Designing a minibinder against a bacterial carrier domain

The target is a carrier domain-containing protein from Bacteria, and the sequence used here may be only one domain of it. Carrier domains typically ferry chemical intermediates between enzymes on a flexible arm attached to a conserved serine.

Target sequence: MSEITLDRLVTVIRECAGDSDEFDLDGDILDVTFEELGYDSLALLEISARLQEEFGATVSETEMETPRITLRLLNEAVRSDADRTDADRTDSSEVAA

The binder is a 63-residue minibinder whose contacts come from two helices.

Starting binder sequence: SNPFLTEEELFEILKIIISILLILEIRRKNGEATEEEIELERILDAIMQILRAEYRRQKRARQ

Predicted complex (target, then binder):
Amino acid sequence: MSEITLDRLVTVIRECAGDSDEFDLDGDILDVTFEELGYDSLALLEISARLQEEFGATVSETEMETPRITLRLLNEAVRSDADRTDADRTDSSEVAA
Amino acid sequence: SNPFLTEEELFEILKIIISILLILEIRRKNGEATEEEIELERILDAIMQILRAEYRRQKRARQ
């Protein structure tokens, strides 16, 4: 499974909360806040739950400021789960020292 | 006139319902859900839709 893309995130946003009135979700929205896009706390809560269901990623609605941050957190969470399930990967940050 | 549930109370209830629906959906997808859990999922989804609409109504009226 490749990285989770903006297109996948936009699909979830539309399913949960619909399109933005102010912005085209297919445009350059990576650094537009969800608040600016017109999504309230409940919309973000629903999006967060759907992301957990679809990707197994736990990303809090309070951490989801922009699509860029959300994508980073999603991909970090998915990578972290894969590492935990593999168990055999090098687990020490001290490896770099 | 006071609403039966405040906006803050609605949000907290919605968080709980959404958390339960997530668990029930995962169990259903894995083939682990009982008949009772499937029915509970339907009931909670209907309740969530009602409460979500009321939450948004109160939020709009406050603004």

The site is a mostly helical patch of the target. Asp40 sits in a loop at one end, followed by Ser41, Leu42, Ala43, Leu45, Glu46, Ala49, Gln52, Glu53 and Glu54, with Cys16 nearby. It offers greasy side chains, chiefly leucines, ringed by acids. In the starting model, the binder's first helix lays Phe11, Leu14, Lys15, Ile18 and Leu22 along this patch. Its second helix adds Tyr55 against the target's Leu42, Arg52 paired with Glu46, and Arg56 and Lys59 paired with Asp40.

Structures and outcomes alike are computed, not measured: each verdict on binding reflects how a structure prediction model scored the modelled interface. Each candidate below is compared with the incumbent, the best design up to that point.

1. Problem: How would you characterise the impact of leucine 22 to aspartate, on the binder's first helix, on the bound state? Solution: The bound state is predicted to be strongly destabilised, and the incumbent stays. Leu22 rests against the target's Glu53. With Asp22 the model no longer settles on a trustworthy docked arrangement. A likely reason is charge: the mutation sets an acid beside an acid.

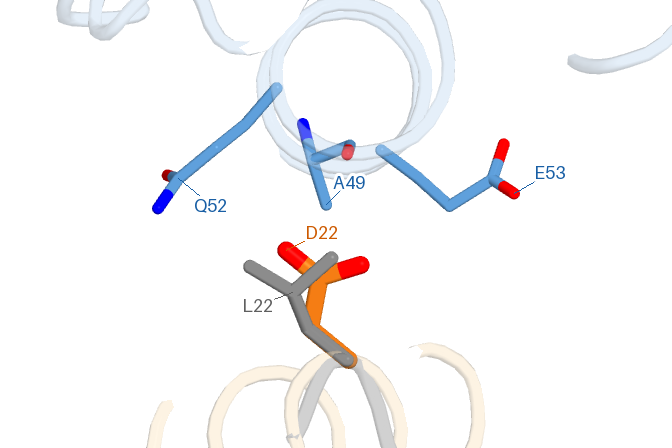
Leucine 22 to aspartate, shown with target residues Ala49, Gln52 and Glu53; the old side chain is gray, the new one orange and the target blue. These views use one predicted model apiece and draw its polar contacts as dashes; the text counts only contacts that most of the models share.

2. Problem: Does the arginine 56 to tyrosine variant, changed on the second helix, represent an improvement in binding to the target? Solution: Yes, a predicted improvement, and this candidate becomes the incumbent. Arg56 formed a salt bridge with the target's Asp40. Tyr56 gives that up for a hydrogen bond to the same aspartate, and also lies against Asp40 and Leu42. The gain probably comes from a side chain that is both polar and aromatic, able to serve an acid and a leucine together.

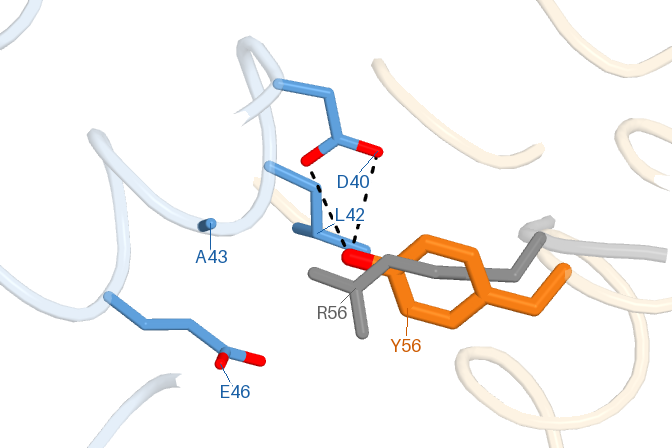
Arginine 56 to tyrosine, shown with target residues Asp40, Leu42, Ala43 and Glu46.

3. Problem: Do leucine 22 to glutamine and lysine 29 to arginine, both on the first helix, weaken the interaction between the binder and the target? Solution: Yes, the pair is predicted to weaken it, and the incumbent is kept. Leu22 now touches the target's Ala49, Gln52 and Glu53. Gln22 keeps only Glu53 from that set, adding a hydrogen bond from its side chain to the backbone of Ala49. Residue 29 holds its salt bridge with Glu53 as either lysine or arginine. Lost greasy contact at 22 may be the cause, though the two mutations were not separated.

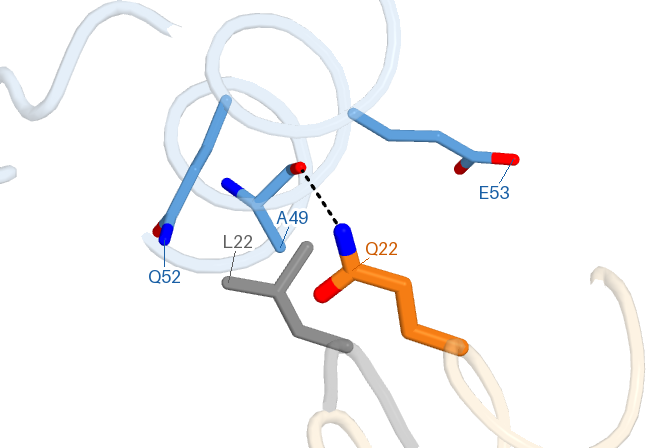
Leucine 22 to glutamine, shown with target residues Ala49, Gln52 and Glu53.

4. Problem: Do leucine 22 to phenylalanine, on the first helix, and tyrosine 55 to tryptophan, on the second, make this binder a weaker binder of the target? Solution: Yes, much weaker by prediction, so neither is carried forward. Leu22 spans Ala49, Gln52 and Glu53, while Tyr55 covers the target's Leu42. The model finds no dependable placement for the double mutant. Both new side chains are larger, so crowding is possible, but the contacts cannot show which one matters.

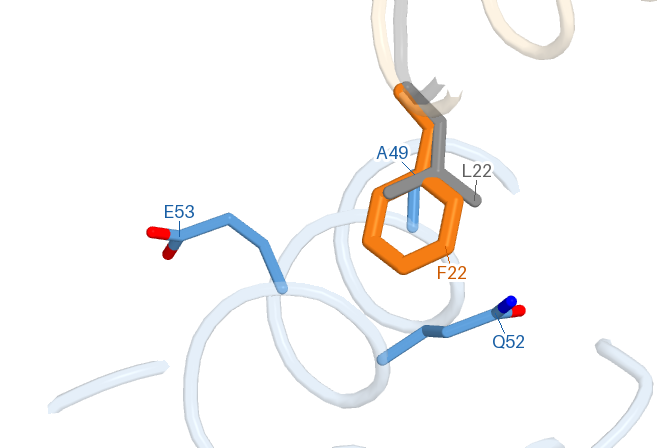
Leucine 22 to phenylalanine, shown with target residues Ala49, Gln52 and Glu53.

5. Problem: How would you characterise the impact of tyrosine 56 to isoleucine, on the second helix, on the bound state? Solution: The bound state is predicted to be strongly destabilised, and Tyr56 stays. Tyr56 hydrogen-bonds to the target's Asp40 and leans on Leu42. Ile56 leaves the model without a reliable pose. Isoleucine is greasy but cannot hydrogen-bond through its side chain, which probably leaves Asp40 poorly served.

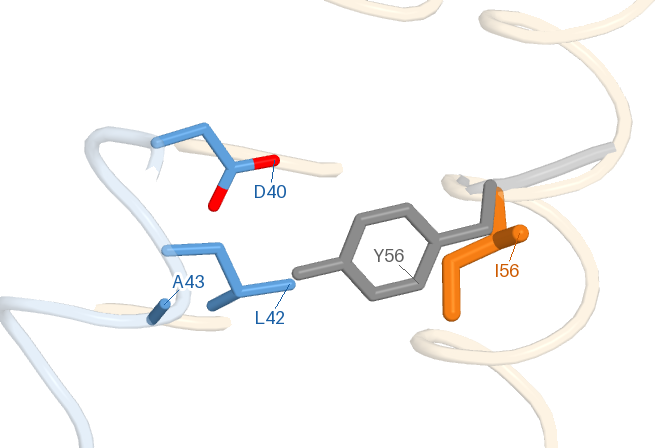
Tyrosine 56 to isoleucine, shown with target residues Asp40, Leu42 and Ala43.

6. Problem: Does the variant with phenylalanine 11 to tyrosine, on the first helix, and tyrosine 56 to glutamine, on the second, represent an improvement in binding to the target? Solution: No, a large predicted regression, and the incumbent stands. Phe11 sits against the target's Ser41, Leu42 and Leu45, and Tyr56 serves Asp40 and Leu42. Neither replacement can be placed with confidence. The pair adds polarity at 11 and removes an aromatic ring at 56; either could contribute, and the candidate does not tell them apart.

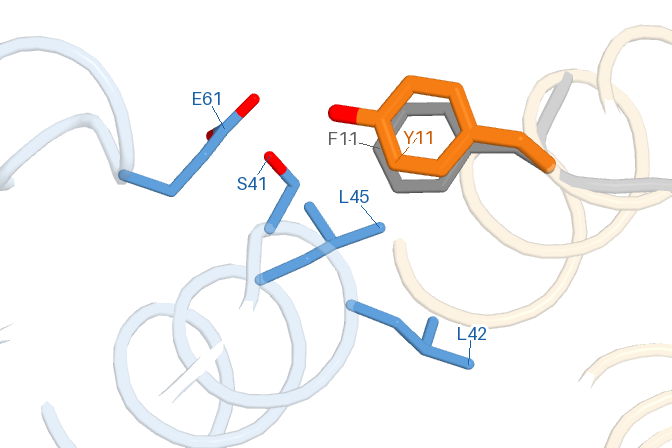
Phenylalanine 11 to tyrosine, shown with target residues Ser41, Leu42, Leu45 and Glu61.

7. Problem: Does phenylalanine 11 to methionine, on the first helix, weaken the interaction between the binder and the target? Solution: Yes, it is predicted to weaken it greatly, and Phe11 is retained. Met11 still reaches the target's Ser41 and Leu42 but loses Leu45. Methionine is greasy too, so the missing feature is probably the aromatic ring.

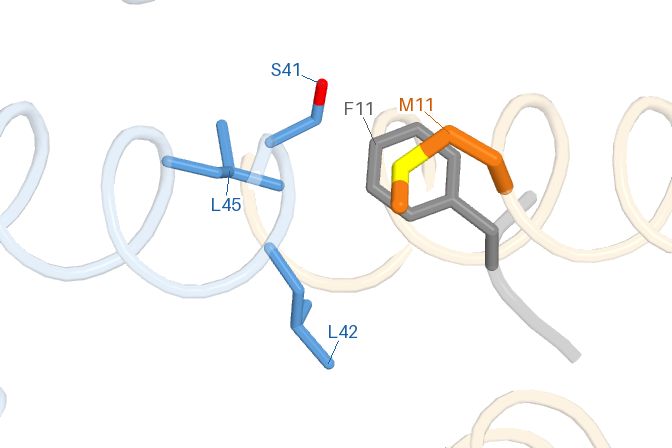
Phenylalanine 11 to methionine, shown with target residues Ser41, Leu42 and Leu45.

8. Problem: Do lysine 15 to arginine and isoleucine 18 to serine, both on the first helix, make this binder a weaker binder of the target? Solution: Yes, far weaker by prediction, and the incumbent is unchanged. Lys15 and Ile18 both lie against the target's Leu45. With the two replacements, the model offers no pose to trust. Serine is small and polar, a poor partner for a leucine, so it is the likelier culprit, though the arginine was not tested alone.

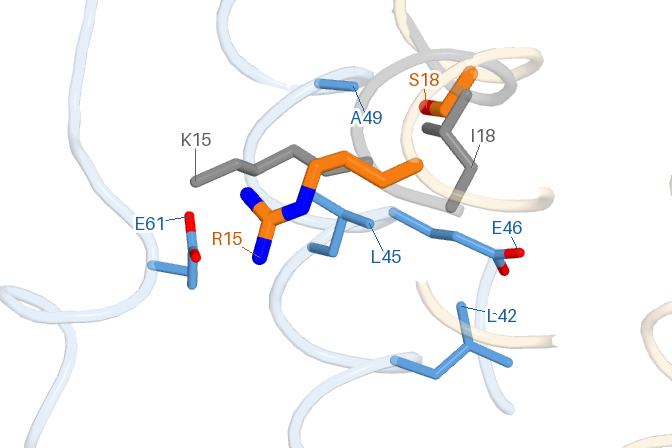
Isoleucine 18 to serine and lysine 15 to arginine, shown with target residues Leu42, Leu45, Glu46, Ala49 and Glu61.

9. Problem: How would you characterise the impact of isoleucine 18 to tryptophan, on the first helix, on the bound state? Solution: The bound state is predicted to be strongly destabilised, and Ile18 remains. Ile18 covers the target's Leu45, whereas Trp18 yields no dependable docked arrangement. Tryptophan is greasy but much bulkier, so the space here is probably too small for it.

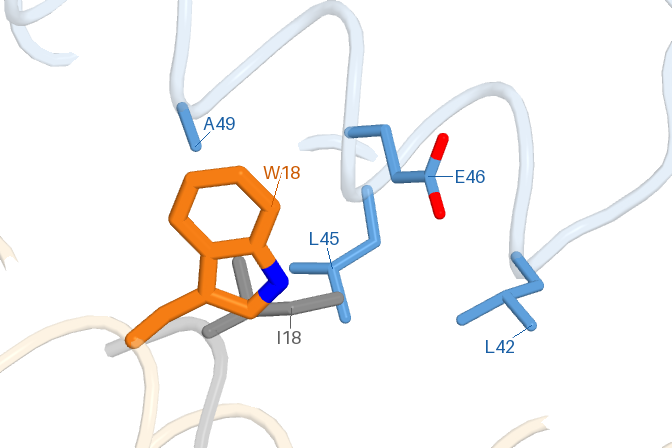
Isoleucine 18 to tryptophan, shown with target residues Leu42, Leu45, Glu46 and Ala49.

10. Problem: Does the methionine 48 to tyrosine variant, changed on the second helix, represent an improvement in binding to the target? Solution: Yes, a predicted improvement, and Tyr48 joins the incumbent. Met48 made only marginal contact with the target's Glu46. Tyr48 lies firmly against it and adds a hydrogen bond. Elsewhere, the binder's Lys29 comes near the target's Arg50, a mildly unfavourable pairing of like charges. The fuller contact from an aromatic side chain plausibly outweighs that.

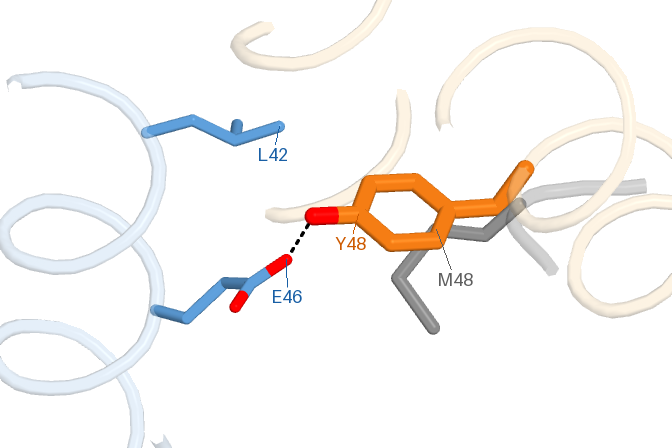
Methionine 48 to tyrosine, shown with target residues Leu42 and Glu46.

11. Problem: Do lysine 15 to glutamate and glutamate 25 to aspartate, both on the first helix, weaken the interaction between the binder and the target? Solution: No, the interaction is predicted to be essentially unaffected, and the incumbent is kept. Glu15 still touches the target's Leu45, but swaps a salt bridge with Glu61 for repulsion. Asp25 loses a salt bridge with the target's Arg50 and stays near Glu53, another acid. Ile18 gains contact with Ala49. These charge changes look unfavourable, so the contacts do not really explain the level result.

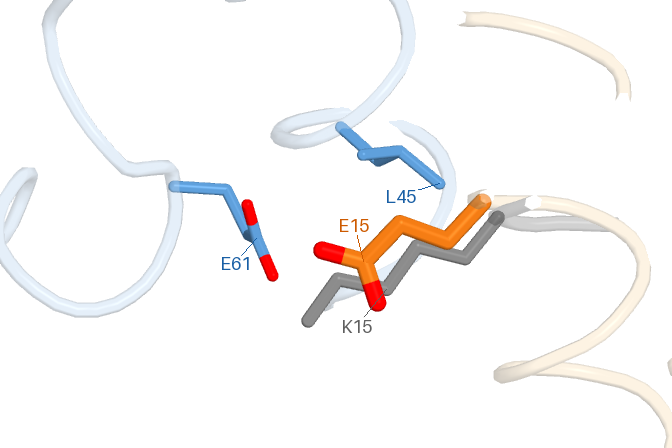
Lysine 15 to glutamate, shown with target residues Leu45 and Glu61.

12. Problem: Do tyrosine 48 to phenylalanine and arginine 52 to tryptophan, both on the second helix, make this binder a weaker binder of the target? Solution: Yes, far weaker by prediction, so both are dropped. Tyr48 and Arg52 each engage the target's Glu46, the latter through a salt bridge. The double mutant has no reliable pose. Replacing arginine removes a positive charge facing an acid, which may be the larger loss, but the pair leaves this open.

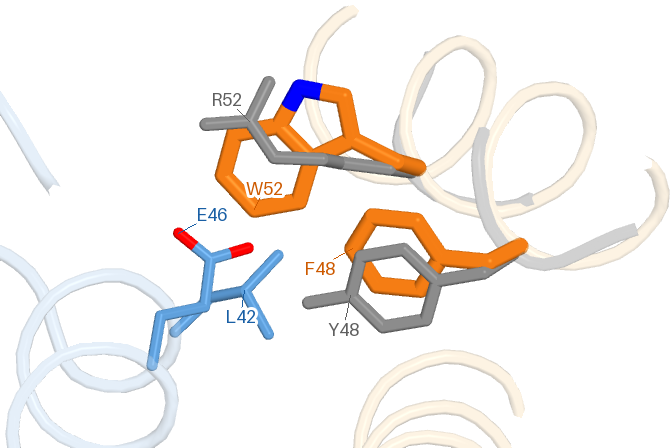
Arginine 52 to tryptophan and tyrosine 48 to phenylalanine, shown with target residues Leu42 and Glu46.

13. Problem: How would you characterise the impact of phenylalanine 11 to methionine with leucine 14 to valine, both on the first helix, on the bound state? Solution: The bound state is predicted to be destabilised, and the incumbent holds. Met11 here keeps contact with the target's Ser41, Leu42 and Leu45. Val14 only grazes Leu42 and Leu45, where Leu14 sat squarely on Leu42. Valine's smaller side chain may contribute, alongside the loss of the ring at 11.

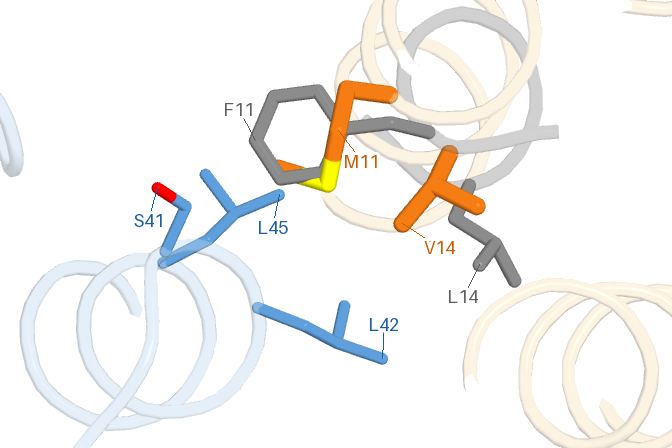
Phenylalanine 11 to methionine and leucine 14 to valine, shown with target residues Ser41, Leu42 and Leu45.

14. Problem: Does the isoleucine 43 to threonine variant, changed on the second helix, represent an improvement in binding to the target? Solution: No; predicted binding is neither better nor worse, and the incumbent stays. Neither side chain has a steady contact with the target, which fits the flat result. The like-charge approach of Lys29 to the target's Arg50 disappears, with no visible benefit.

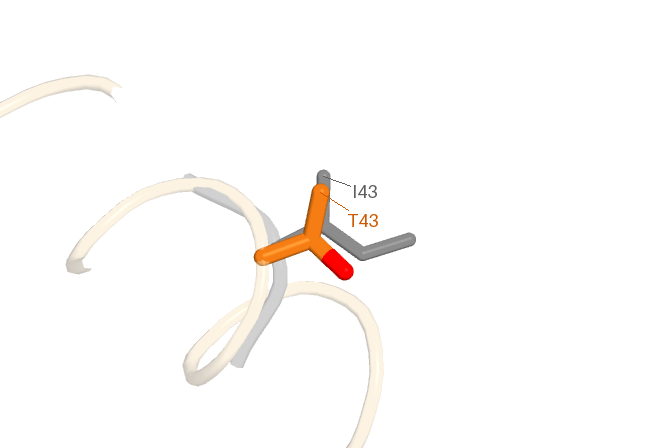
Isoleucine 43 to threonine, with no target residue close enough to be drawn.

15. Problem: Do glutamate 25 to alanine, on the first helix, and tyrosine 48 to phenylalanine, on the second, weaken the interaction between the binder and the target? Solution: No, the interaction is predicted to tighten, and this candidate becomes the incumbent. Glu25 paired with the target's Arg50 but sat near the acidic Glu53; Ala25 rests against Glu53 without repelling it. Phe48 keeps its contact with Glu46 while losing the hydrogen bond. Lys15 loses its salt bridge with Glu61, and Lys29 its clash with Arg50. Relief of repulsion at 25 may help, but the two mutations share the credit.

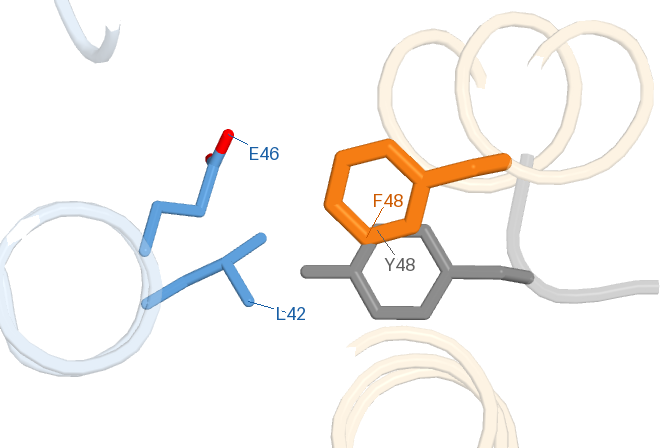
Tyrosine 48 to phenylalanine, shown with target residues Leu42 and Glu46.

16. Problem: Does arginine 62 to serine, near the end of the second helix, make this binder a weaker binder of the target? Solution: No, predicted binding is unchanged, and Arg62 stays. Neither residue has a steady contact with the target, so the lack of effect is unsurprising.

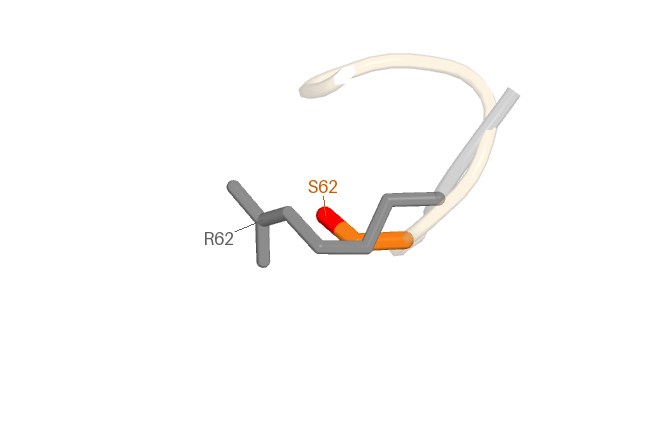
Arginine 62 to serine, with no target residue close enough to be drawn.

17. Problem: How would you characterise the impact of phenylalanine 48 to leucine, on the second helix, on the bound state? Solution: The bound state is predicted to be destabilised, and Phe48 is kept. Phe48 lies against the target's Glu46, which Leu48 hardly meets. Leucine is greasy but has no ring, so the aromatic surface is probably what counts.

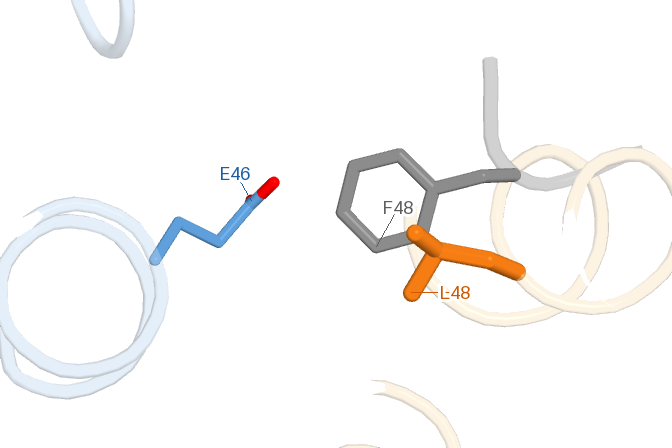
Phenylalanine 48 to leucine, shown with target residue Glu46.

The overall best is the candidate that introduced Ala25 and Phe48, which also carries the earlier Tyr56. It is predicted to be far better than the starting design, with a confidently modelled interface.

Final binder sequence: SNPFLTEEELFEILKIIISILLILAIRRKNGEATEEEIELERILDAIFQILRAEYYRQKRARQ

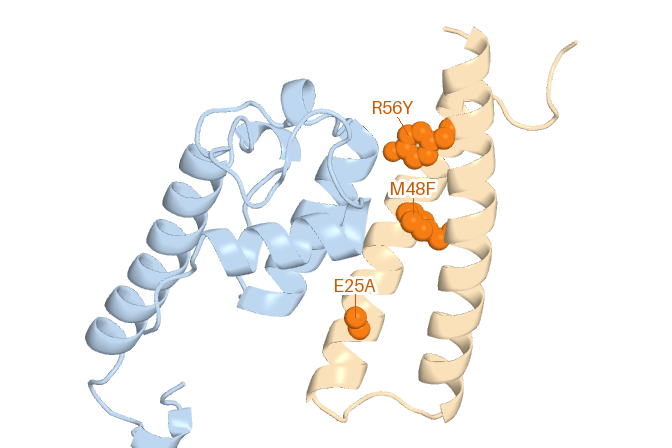
The whole final complex, with the target pale blue, the binder pale orange and the side chains that differ from the start as orange spheres.

What this target wants from a binder

The predictions favor a greasy ridge on the first helix, closely fitted to the target's leucines. Position 11 favors phenylalanine: methionine does poorly alone and also in a pair. Position 14 seems to prefer leucine, though valine was tried only alongside another mutation. Position 18 favors isoleucine, with tryptophan unfavorable and serine doubtful because it came with a second change. Position 22 favors leucine: aspartate fails alone, and glutamine and phenylalanine fare badly in pairs.

The second helix needs side chains that can work beside acids. Position 56 favors tyrosine, which meets both Asp40 and Leu42; arginine is weaker and isoleucine much worse. Position 48 favors an aromatic ring against Glu46, with methionine and leucine both inferior. Arg52 and Lys59 supply positive charge to Glu46 and Asp40, and Tyr55 covers Leu42. These three are best left alone, although the evidence for 52 and 55 comes only from paired mutations, and 59 was never varied.

Near Glu53, the predictions advise against added negative charge at 22 and are compatible with a small neutral residue at 25. Position 15 is less clear, since glutamate was tolerated there in a pair. Positions 43 and 62, away from the target, offer little leverage.